Editing an antibody Fv against a Yersiniaceae bacteriophage protein

The starting design is an antibody Fv that sits across a mostly helical surface of its target, a bacteriophage protein from Yersiniaceae. The structures and effects below are computed predictions rather than measurements, and real binding may differ.

Target: MRELKPNEQINRLSGAVKDMDCLSRQALSEIVAITDLLLHWMESPECYHHIDKVADALTLISYRAQETIDNVGREAESVGCEYVDHDRERRHAAAHQYKTGRGEHA

Starting design: VH: QVQLVQSEAEVKKPGSSVKVSCKASGGSFRHYEISWVRQAPGQGLEWMGGIFALAGKANYAQKFQGRVTITADKSTSTAYMELSSLRSEDTAVYYCARRSFHYYDDYERAFEYWGQGTLVTVSS VL: DIQMTQSPSSLSASVGDRVTITCRASQSVGYYLNWYQQKPGKAPKLLIYAAYDLYSGVPSRFSGSGSGTDFTLTISSLQPEDFATYYCQQERYGTSTFGQGTKVEIK

A model of the two together, with the target as the first chain:
């Protein structure tokens, strides 16, 4: 409703930047630790008796990464600073235009 | 082929709780999210929350925080949704649906597979 | 919370008509928008994902367009089996919000 004063805007932006730094560092540290342990375990023949556990660990890494992408994105959006990958959006739209222009019926 | 089979319809009194189950077969359970979506009679779809079974981590729509608990049992490939402090406006069909947890999978994070729905009727 | 508003809430149309349904998000959802079809007594079925892409087995008369906040589902030539309720759904950032639905009825 009321427009924010410049120092109020700076405080909101600073808070969001700190939250995104915290979220990113926590997740990346966890991923580094897990991938390091997996890589060390993969140097052992024993690891290859447990490929389902390796797959689970990789899935958890992927989940943690996606969760962090979502949380960081929400923080940036809350202060009007969300990143939009315009190149990916343009590629997505171009693929659609190609399908529509050819009358694709797949 | 992935199939989601839900528990049978229930009739409940106001103030009680309901727990609906959703058993997955024909595909990986532990590597996907199972979400819960409800639909009151003559109304639209309303997302309640979901769970990533491998991590045992659930997230919830803000409207349902504190009243809904979503859990999963990896050994039986079954997700559960429990809604407490039932009111008459909670009368609805409750669906489970499966999606990927990230955008790089098939169909990204859209709900590709749905259960048949479980009618929960709350009447005094 | 991202609000999804569909227009119209209902419409009547004849077989062969071109039908257009719109969906507006309260803030940008990029291309993370899906469309579903639901017939009475049945679970919803996925039609369109990622704003544009047809789900496997969906007839080519269905198409999606738009990005950001404004999206459109088009049925180029309405068929008898297309009389149903249609929902848009945003999925950006892992949570989900559905539009209120658009009922397509036979004229």
């Amino acid at each position: 409703m009321r427009e924010l004063k410049p120092n109020e805007q700076i405080n909101r932006l600073s808070g969001a930047v700190k939250d995104m730094d915290c979220l990113s560092r926590q997740a990346l540290s966890e991923i580094v630790a897990i991938t390091d342990l997996l890589l060390h375990w993969m140097e052992s023949p024993e690891c290859y008796h447990h490929i389902d556990k390796v797959a689970d660990a990789l899935t958890l890494i992927s989940y943690r990464a996606q969760e962090t992408i979502d949380n960081v994105g929400r923080e940036a959006e809350s202060v009007g600073c969300e990143y939009v990958d315009h190149d990916r959006e343009r590629r997505h739209a171009a693929a659609h235009q190609y399908k529509t222009g050819r009358g694709e019926h797949a | 082929q992935v199939q989601l089979v839900q528990s049978e319809a229930e009739v409940k009194k106001p103030g009680s709780s309901v727990k609906v189950s959703c058993k997955a077969s024909g595909g990986s359970f532990r590597h996907y999210e199972i979400s819960w979506v409800r639909q009151a009679p003559g109304q639209g779809l309303e997302w309640m929350g979901g769970i990533f079974a491998l991590a045992g981590k659930a997230n919830y729509a803000q409207k349902f925080q504190g009243r809904v608990t979503i859990t999963a049992d990896k050994s039986t490939s079954t997700a559960y949704m429990e809604l407490s402090s039932l009111r008459s406006e909670d009368t609805a069909v409750y669906y489970c649906a499966r999606r990927s947890f990230h955008y790089y999978d098939d169909y990204e994070r859209a709900f590709e597979y749905w259960g048949q729905g479980t009618l929960v009727t709350v009447s005094s | 919370d991202i609000q999804m508003t569909q227009s119209p809430s209902s419409l009547s149309a004849s077989v062969g008509d071109r039908v257009t349904i719109t969906c507006r998000a309260s803030q940008s959802v990029g291309y993370y928008l899906n469309w579903y079809q639901q017939k009475p007594g049945k679970a919803p079925k996925l039609l369109i994902y990622a704003a544009y892409d047809l789900y496997s087995g969906v007839p080519s008369r269905f198409s999606g367009s738009g990005s950001g906040t404004d999206f459109t589902l088009t049925i180029s030539s309405l068929q008898p089996e297309d009389f149903a309720t249609y929902y848009c759904q945003q999925e950006r950032y892992g949570t989900s919000t559905f539009g209120q639905g658009t009922k397509v009825e036979i004229k």

Binder residues are marked HC (heavy chain) or LC (light chain), and unmarked residues are the target's. Numbering runs sequentially along each chain.

At one end, HC Arg30 and HC His31 engage Asp56, while HC Phe52, HC Leu54 and HC Ala55 cover the patch formed by Thr59, Leu60 and Tyr63. In the middle, HC Lys57 and HC Arg109 form salt bridges with Glu67 and Asp70, and LC Tyr93 lies against Asp70, Gly73, Arg74 and Glu77. The first two LC loops reach a second helical stretch, from Arg88 to Lys99. This design is the first reference, and each mutant is built on and compared with the current reference.

1. If HC Arg30Asp, HC Tyr103Val and LC Gly30Arg are introduced, binding is predicted to weaken. HC Asp30 loses the salt bridge to Asp56, as you would expect of a second acid, and the HC 103 contact moves from Gln66 to Ser62. LC Arg30 gains salt bridges to Glu82 and Glu89, but LC hydrogen bonds to Glu77 and Arg88 disappear. The losses apparently outweigh the new charge pairs, and the reference stays.

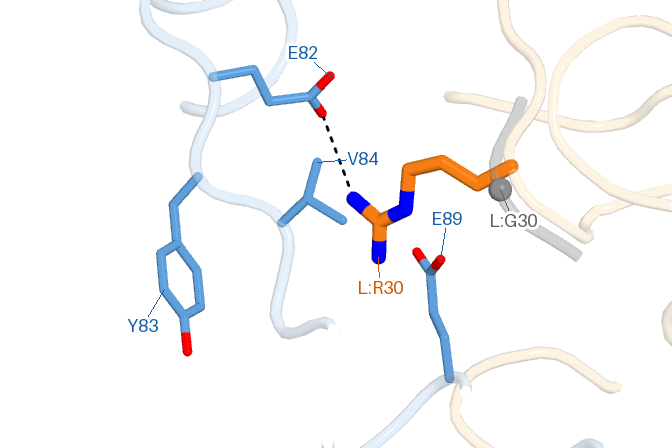
LC Gly30Arg, with the old residue in gray, the new side chain in orange, and target Glu82, Tyr83, Val84 and Glu89 in blue. Throughout, dashed lines are the polar contacts of just the one model drawn; some don't hold up in repeat predictions, and the text doesn't count them.

2. The predicted effect of LC Tyr52His, LC Tyr93Phe and LC Gly94His on affinity is strongly detrimental. In the reference, the two tyrosines rest on separate helical stretches and LC Gly94 grazes Asp70. The mutant has no reliable placement, so its contacts cannot explain the drop. Crowding where the glycine sat is only a guess.

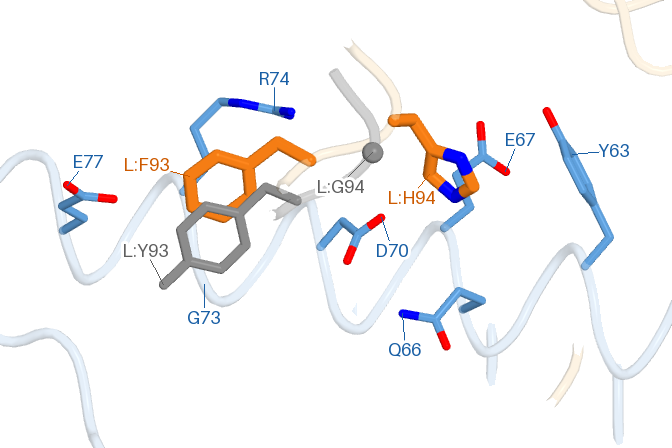
LC Tyr93Phe and LC Gly94His with target Asp70, Gly73, Arg74 and Glu77.

3. Binding is evaluated for HC Arg30Lys and LC Thr95Arg, which are predicted to help. HC Lys30 keeps the positive charge and the Asp56 salt bridge. LC Arg95 lies against Arg74, which the threonine hardly reached, so the added packing may outweigh the repulsion between like charges. LC Tyr52 also gains a backbone hydrogen bond to His96. This mutant becomes the reference.

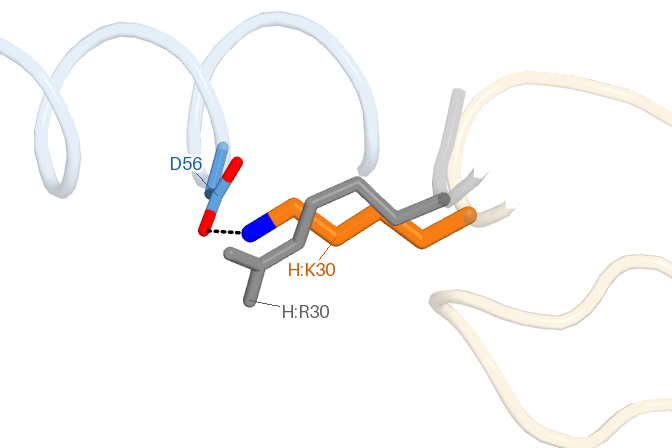
HC Arg30Lys beside target Asp56.

4. With HC His102Asn, HC Ala110Tyr and LC Tyr52Leu, the Fv is expected to bind more readily. HC Asn102 gives up Gln66, HC 110 has no lasting contact before or after, and LC Leu52 keeps His92 and His96 but drops Ala93. The gain may be indirect, since HC Asp105 and HC Asp106 both now form salt bridges with Arg88. All three edits enter the reference.

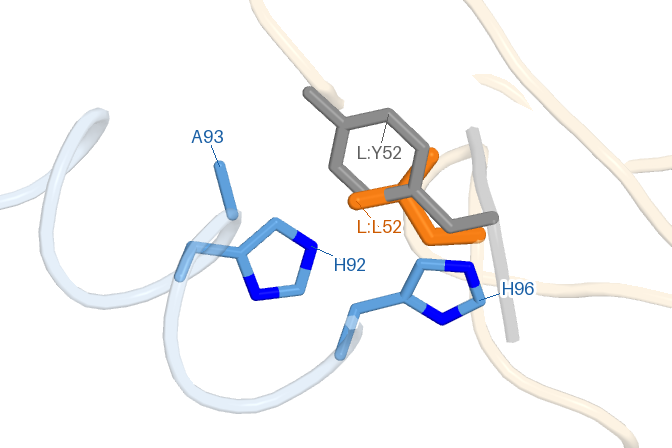
LC Tyr52Leu with target His92, Ala93 and His96.

5. The model suggests that HC Lys30Asn and HC Tyr107Asn leave affinity lower than before. Neutral HC Asn30 loses the Asp56 salt bridge, and HC Asn107 only brushes Arg88 and His92, where the tyrosine offered a broad ring. LC Tyr32 also loses its hydrogen bond to Arg88. Either edit could be responsible, and neither is kept.

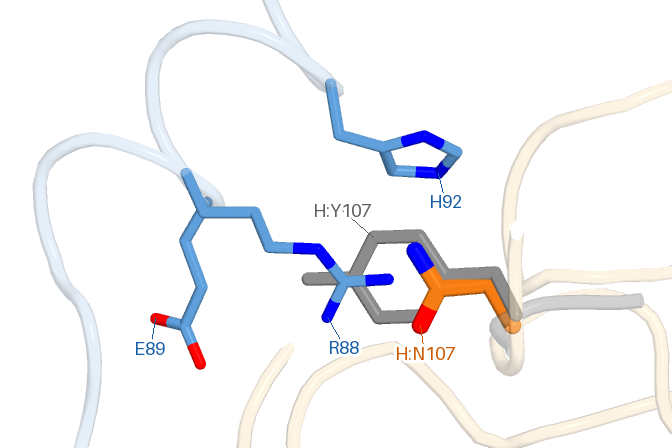
HC Tyr107Asn with target Arg88, Glu89 and His92.

6. If HC Leu54Val, LC Asp53Glu and LC Arg95Pro go in, predicted binding weakens. HC Val54 still touches Asp56, Thr59 and Leu60, and LC Glu53 keeps the Lys99 salt bridge while adding His92 and His96. The visible losses are in the third LC loop, where LC Pro95 leaves Arg74 and LC Tyr93 leaves Asp70. Proline restricts the backbone, which makes it a plausible cause.

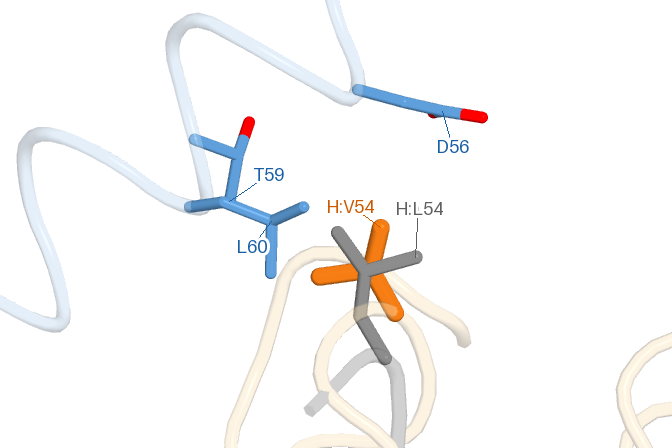
HC Leu54Val with target Asp56, Thr59 and Leu60.

7. For HC Phe52Leu, HC Tyr103Thr and LC Tyr32Met, little effect on affinity is expected. HC Leu52 holds Tyr63 but loses Thr59, HC Thr103 only skims Ser62 and Gln66, and LC Met32 lacks the hydroxyl to bond with Arg88. Either the lost contacts matter little, or new packing of HC Arg109 against Gln66 compensates. The reference is unchanged.

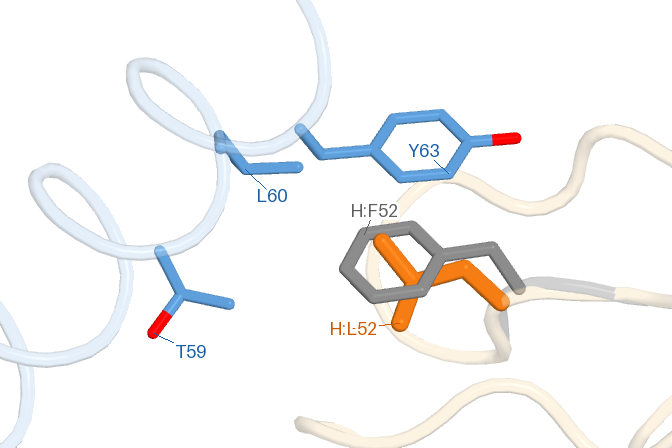
HC Phe52Leu with target Thr59, Leu60 and Tyr63.

8. Evaluated together, HC Phe101Gly and HC Tyr104Phe neither help nor hurt predicted binding. Removing the HC 101 ring costs a contact with Ser62, HC 104 makes no steady contact in either form, and LC Tyr93 picks up Glu82. The ring looks dispensable in this setting, though the edits are not carried forward.

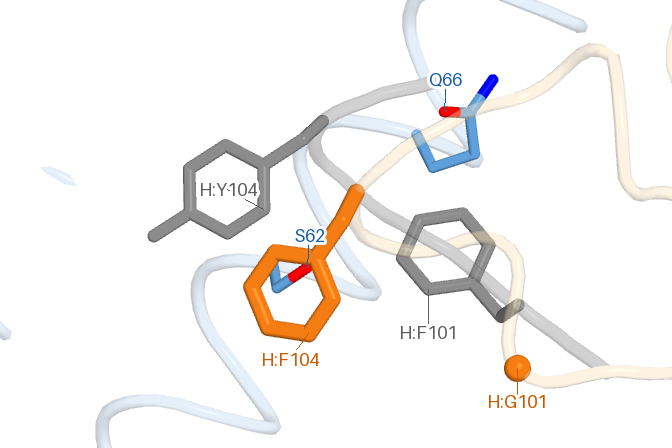
HC Phe101Gly and HC Tyr104Phe with target Ser62 and Gln66.

9. With LC Ala50Thr and LC Leu52His, the Fv is predicted to bind less readily. LC Thr50 trades a backbone hydrogen bond to His92 for packing, while LC His52 touches and hydrogen bonds to both His92 and His96. Those contacts do not obviously explain the loss. Partly burying a polar ring in place of leucine may cost more than its bonds return.

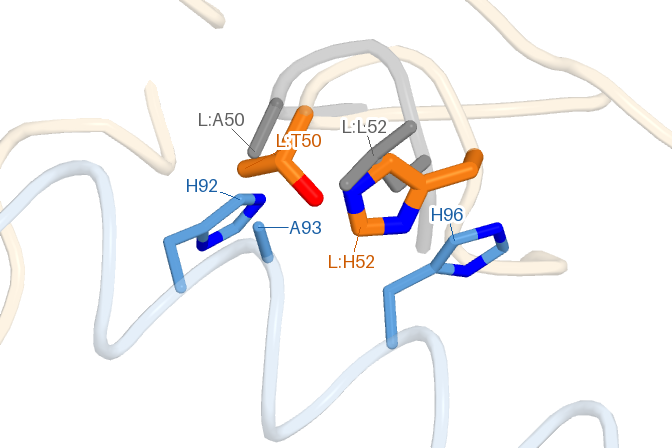
LC Leu52His and LC Ala50Thr with target His92, Ala93 and His96.

10. The model suggests that HC Leu54Phe, LC Tyr31Phe and LC Asp53Gly lower affinity. HC Phe54 keeps Asp56 and Leu60 but loses Thr59, and LC Gly53 has no side chain to pair with Lys99. LC Phe31 covers Glu89 and His92 just as the tyrosine did, so the other two edits are likelier causes.

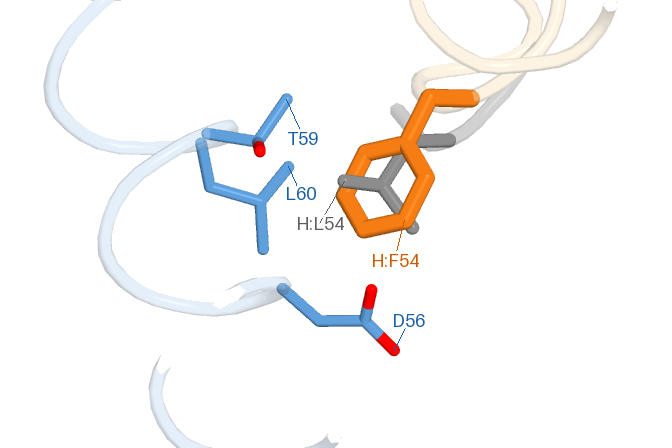
HC Leu54Phe with target Asp56, Thr59 and Leu60.

11. If HC Tyr103Gln and LC Asp53Gln are introduced, predicted binding stays about the same. HC Gln103 retains only a faint contact with Ser62. LC Gln53 replaces the Lys99 salt bridge with a hydrogen bond and leans on His92, which suggests that a neutral polar partner can serve here. The reference stays.

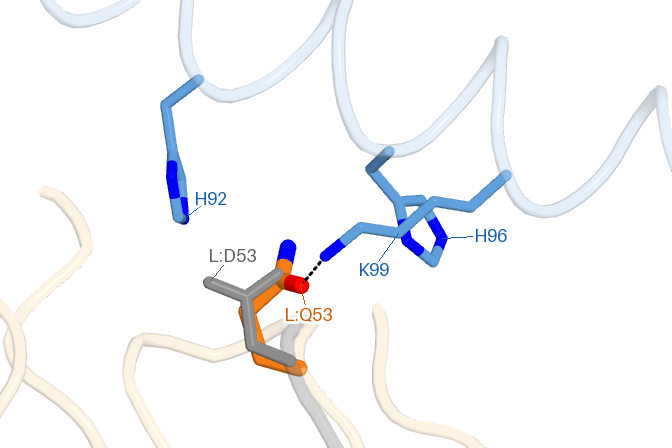
LC Asp53Gln with target His92, His96 and Lys99.

12. The expected effect of LC Gly30Ser and LC Glu91Phe on affinity is beneficial. LC Ser30 hydrogen bonds to Glu89, which the glycine scarcely met, and HC Tyr103 gains contact with Gln66. LC 91 has no steady target contact as either residue, so any contribution is probably indirect, perhaps through loop shape. Both edits join the reference.

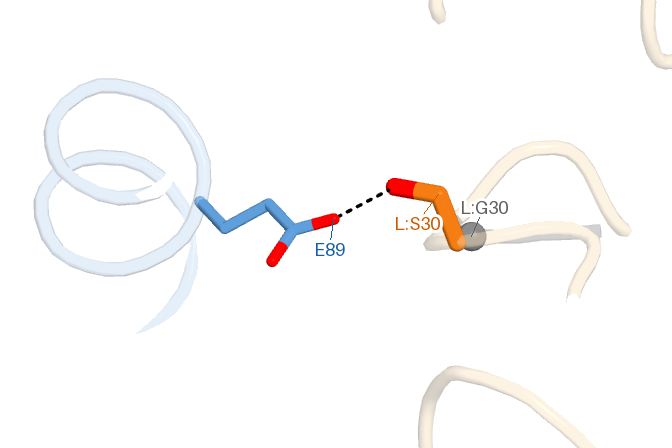
LC Gly30Ser beside target Glu89.

13. Binding is evaluated for HC Leu54Tyr and LC Ala50Met, which are predicted to hurt it badly. LC Met50 keeps the backbone bond to His92 and adds packing. HC Tyr54 loses Thr59, and the HC His31 hydrogen bond to Asp56 goes too, along with packing at Glu67 and Asp70. Such scattered losses suggest that the added bulk shifts how the Fv sits.

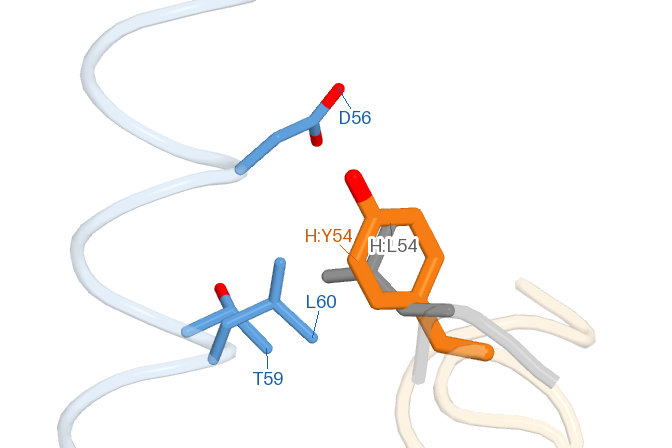
HC Leu54Tyr with target Asp56, Thr59 and Leu60.

14. Carrying HC Ala55Met, HC Phe101Pro and LC Tyr93Glu, the mutant is expected to bind less readily. HC Met55 adds Leu60 to its Tyr63 contact, but HC Pro101 loses Gln66, and HC Tyr103 comes off Ser62 and Gln66. LC Glu93 puts a negative charge beside Glu77, where a ring used to rest. Repulsion and a loop distorted by proline are both plausible.

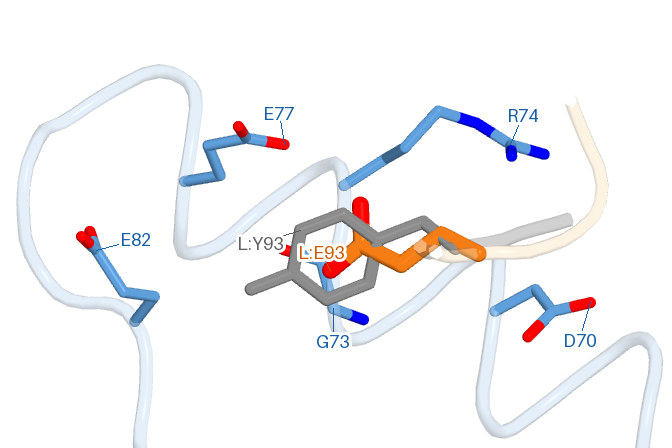
LC Tyr93Glu with target Asp70, Gly73, Arg74 and Glu77.

15. The model suggests that HC Leu54Met, HC Tyr107Trp and LC Ser30Lys leave affinity far lower. HC Met54 loses Thr59, and LC Lys30 swaps the Glu89 hydrogen bond for one to the Tyr83 backbone. HC Trp107 adds Glu89 to Arg88 and His92, but other HC packing at Tyr63 and Gln66 falls away. The longer side chains may disturb the fit, though none is isolated.

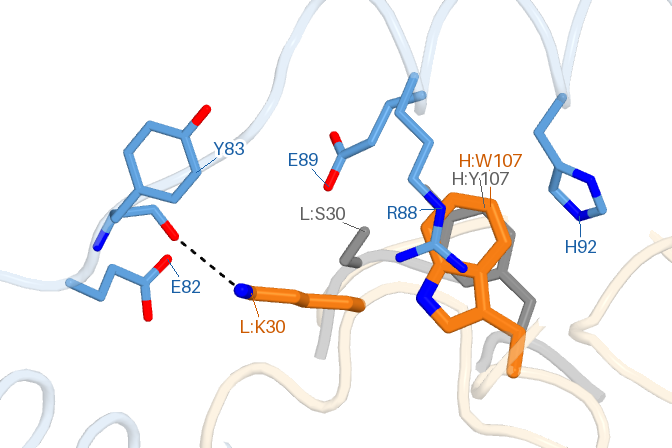
HC Tyr107Trp and LC Ser30Lys with target Tyr83, Arg88, Glu89 and His92.

16. If HC His31Tyr and HC Tyr103Met go in, binding is expected to stay about the same. HC Tyr31 preserves the Asp56 hydrogen bond and the Thr59 contact, so either polar ring seems adequate. HC Met103 gives up most of the packing at Ser62 and Gln66 without an evident net cost. Neither edit is kept.

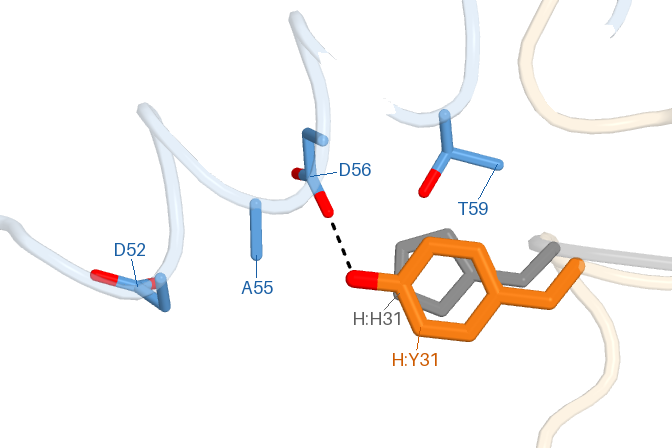
HC His31Tyr with target Asp52, Ala55, Asp56 and Thr59.

17. The computed effect of HC Arg109Tyr and LC Leu52Ile on affinity is detrimental. LC Ile52 reproduces the leucine's contacts with His92 and His96. HC Tyr109 loses the Asp70 salt bridge, and HC Phe101 and HC Tyr103 both leave Gln66. The arginine may therefore hold its loop against the helix as well as pairing a charge.

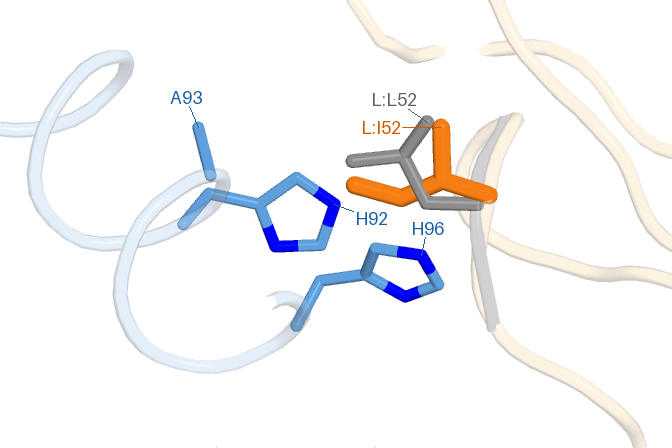
LC Leu52Ile with target His92, Ala93 and His96.

18. Evaluated together, HC Ala55Thr, LC Tyr32Asp and LC Ala50Ser hurt predicted binding. HC Thr55 loses Tyr63 and only grazes Leu60, while LC Ser50 keeps the backbone bond to His92. LC Asp32 loses Arg88 despite its complementary charge, perhaps because it is too short. Mutant 7 tolerates losing that bond, so the new charge itself or the branched HC Thr55 may matter more.

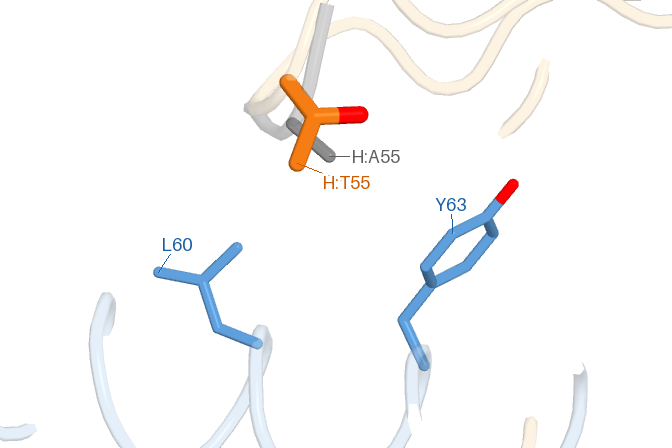
HC Ala55Thr with target Leu60 and Tyr63.

The best design is mutant 12, which carries HC Arg30Lys, HC His102Asn, HC Ala110Tyr, LC Gly30Ser, LC Tyr52Leu, LC Glu91Phe and LC Thr95Arg. It is predicted to bind far better than the start, with moderate confidence in the modelled interface.

Final design: VH: QVQLVQSEAEVKKPGSSVKVSCKASGGSFKHYEISWVRQAPGQGLEWMGGIFALAGKANYAQKFQGRVTITADKSTSTAYMELSSLRSEDTAVYYCARRSFNYYDDYERYFEYWGQGTLVTVSS VL: DIQMTQSPSSLSASVGDRVTITCRASQSVSYYLNWYQQKPGKAPKLLIYAALDLYSGVPSRFSGSGSGTDFTLTISSLQPEDFATYYCQQFRYGRSTFGQGTKVEIK

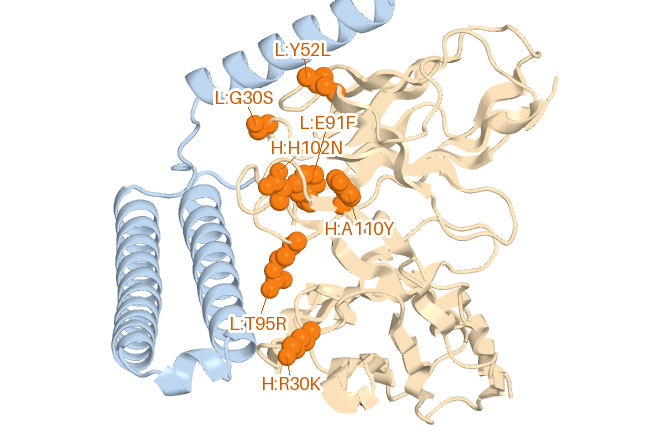
The final complex, with the target pale blue, the binder pale orange and side chains that differ from the start as orange spheres.

So what does this target want? Every mutant combines edits, so preferences at single positions are inferences. Along the first helical stretch, the predictions favor positive side chains facing the acids: HC 30 at Asp56, HC 109 at Asp70 and the unedited HC Lys57 at Glu67. They favor leucine at HC 54 and alanine at HC 55 over Thr59, Leu60 and Tyr63, with LC Tyr93 and LC Arg95 packed around Arg74.

On the second stretch, they favor surrounding Arg88 with HC Asp105, HC Asp106 and HC Tyr107. They also favor a small hydrogen bond donor at LC 30 for Glu89, LC Ala50 at His92, LC Leu52 across His92 and His96, and an acid or amide at LC 53 for Lys99. HC 31, HC 101 and HC 103 look more forgiving.

The predictions argue against removing the positive charge at HC 30 or HC 109, placing an acid beside Glu77, or putting proline in the third loop of either chain. Long basic residues at LC 30 and histidine at LC 52 appear only in mutants that fare worse. The same holds for every replacement of LC Ala50, HC Ala55 and HC Leu54, so even an edit that adds contacts there deserves caution.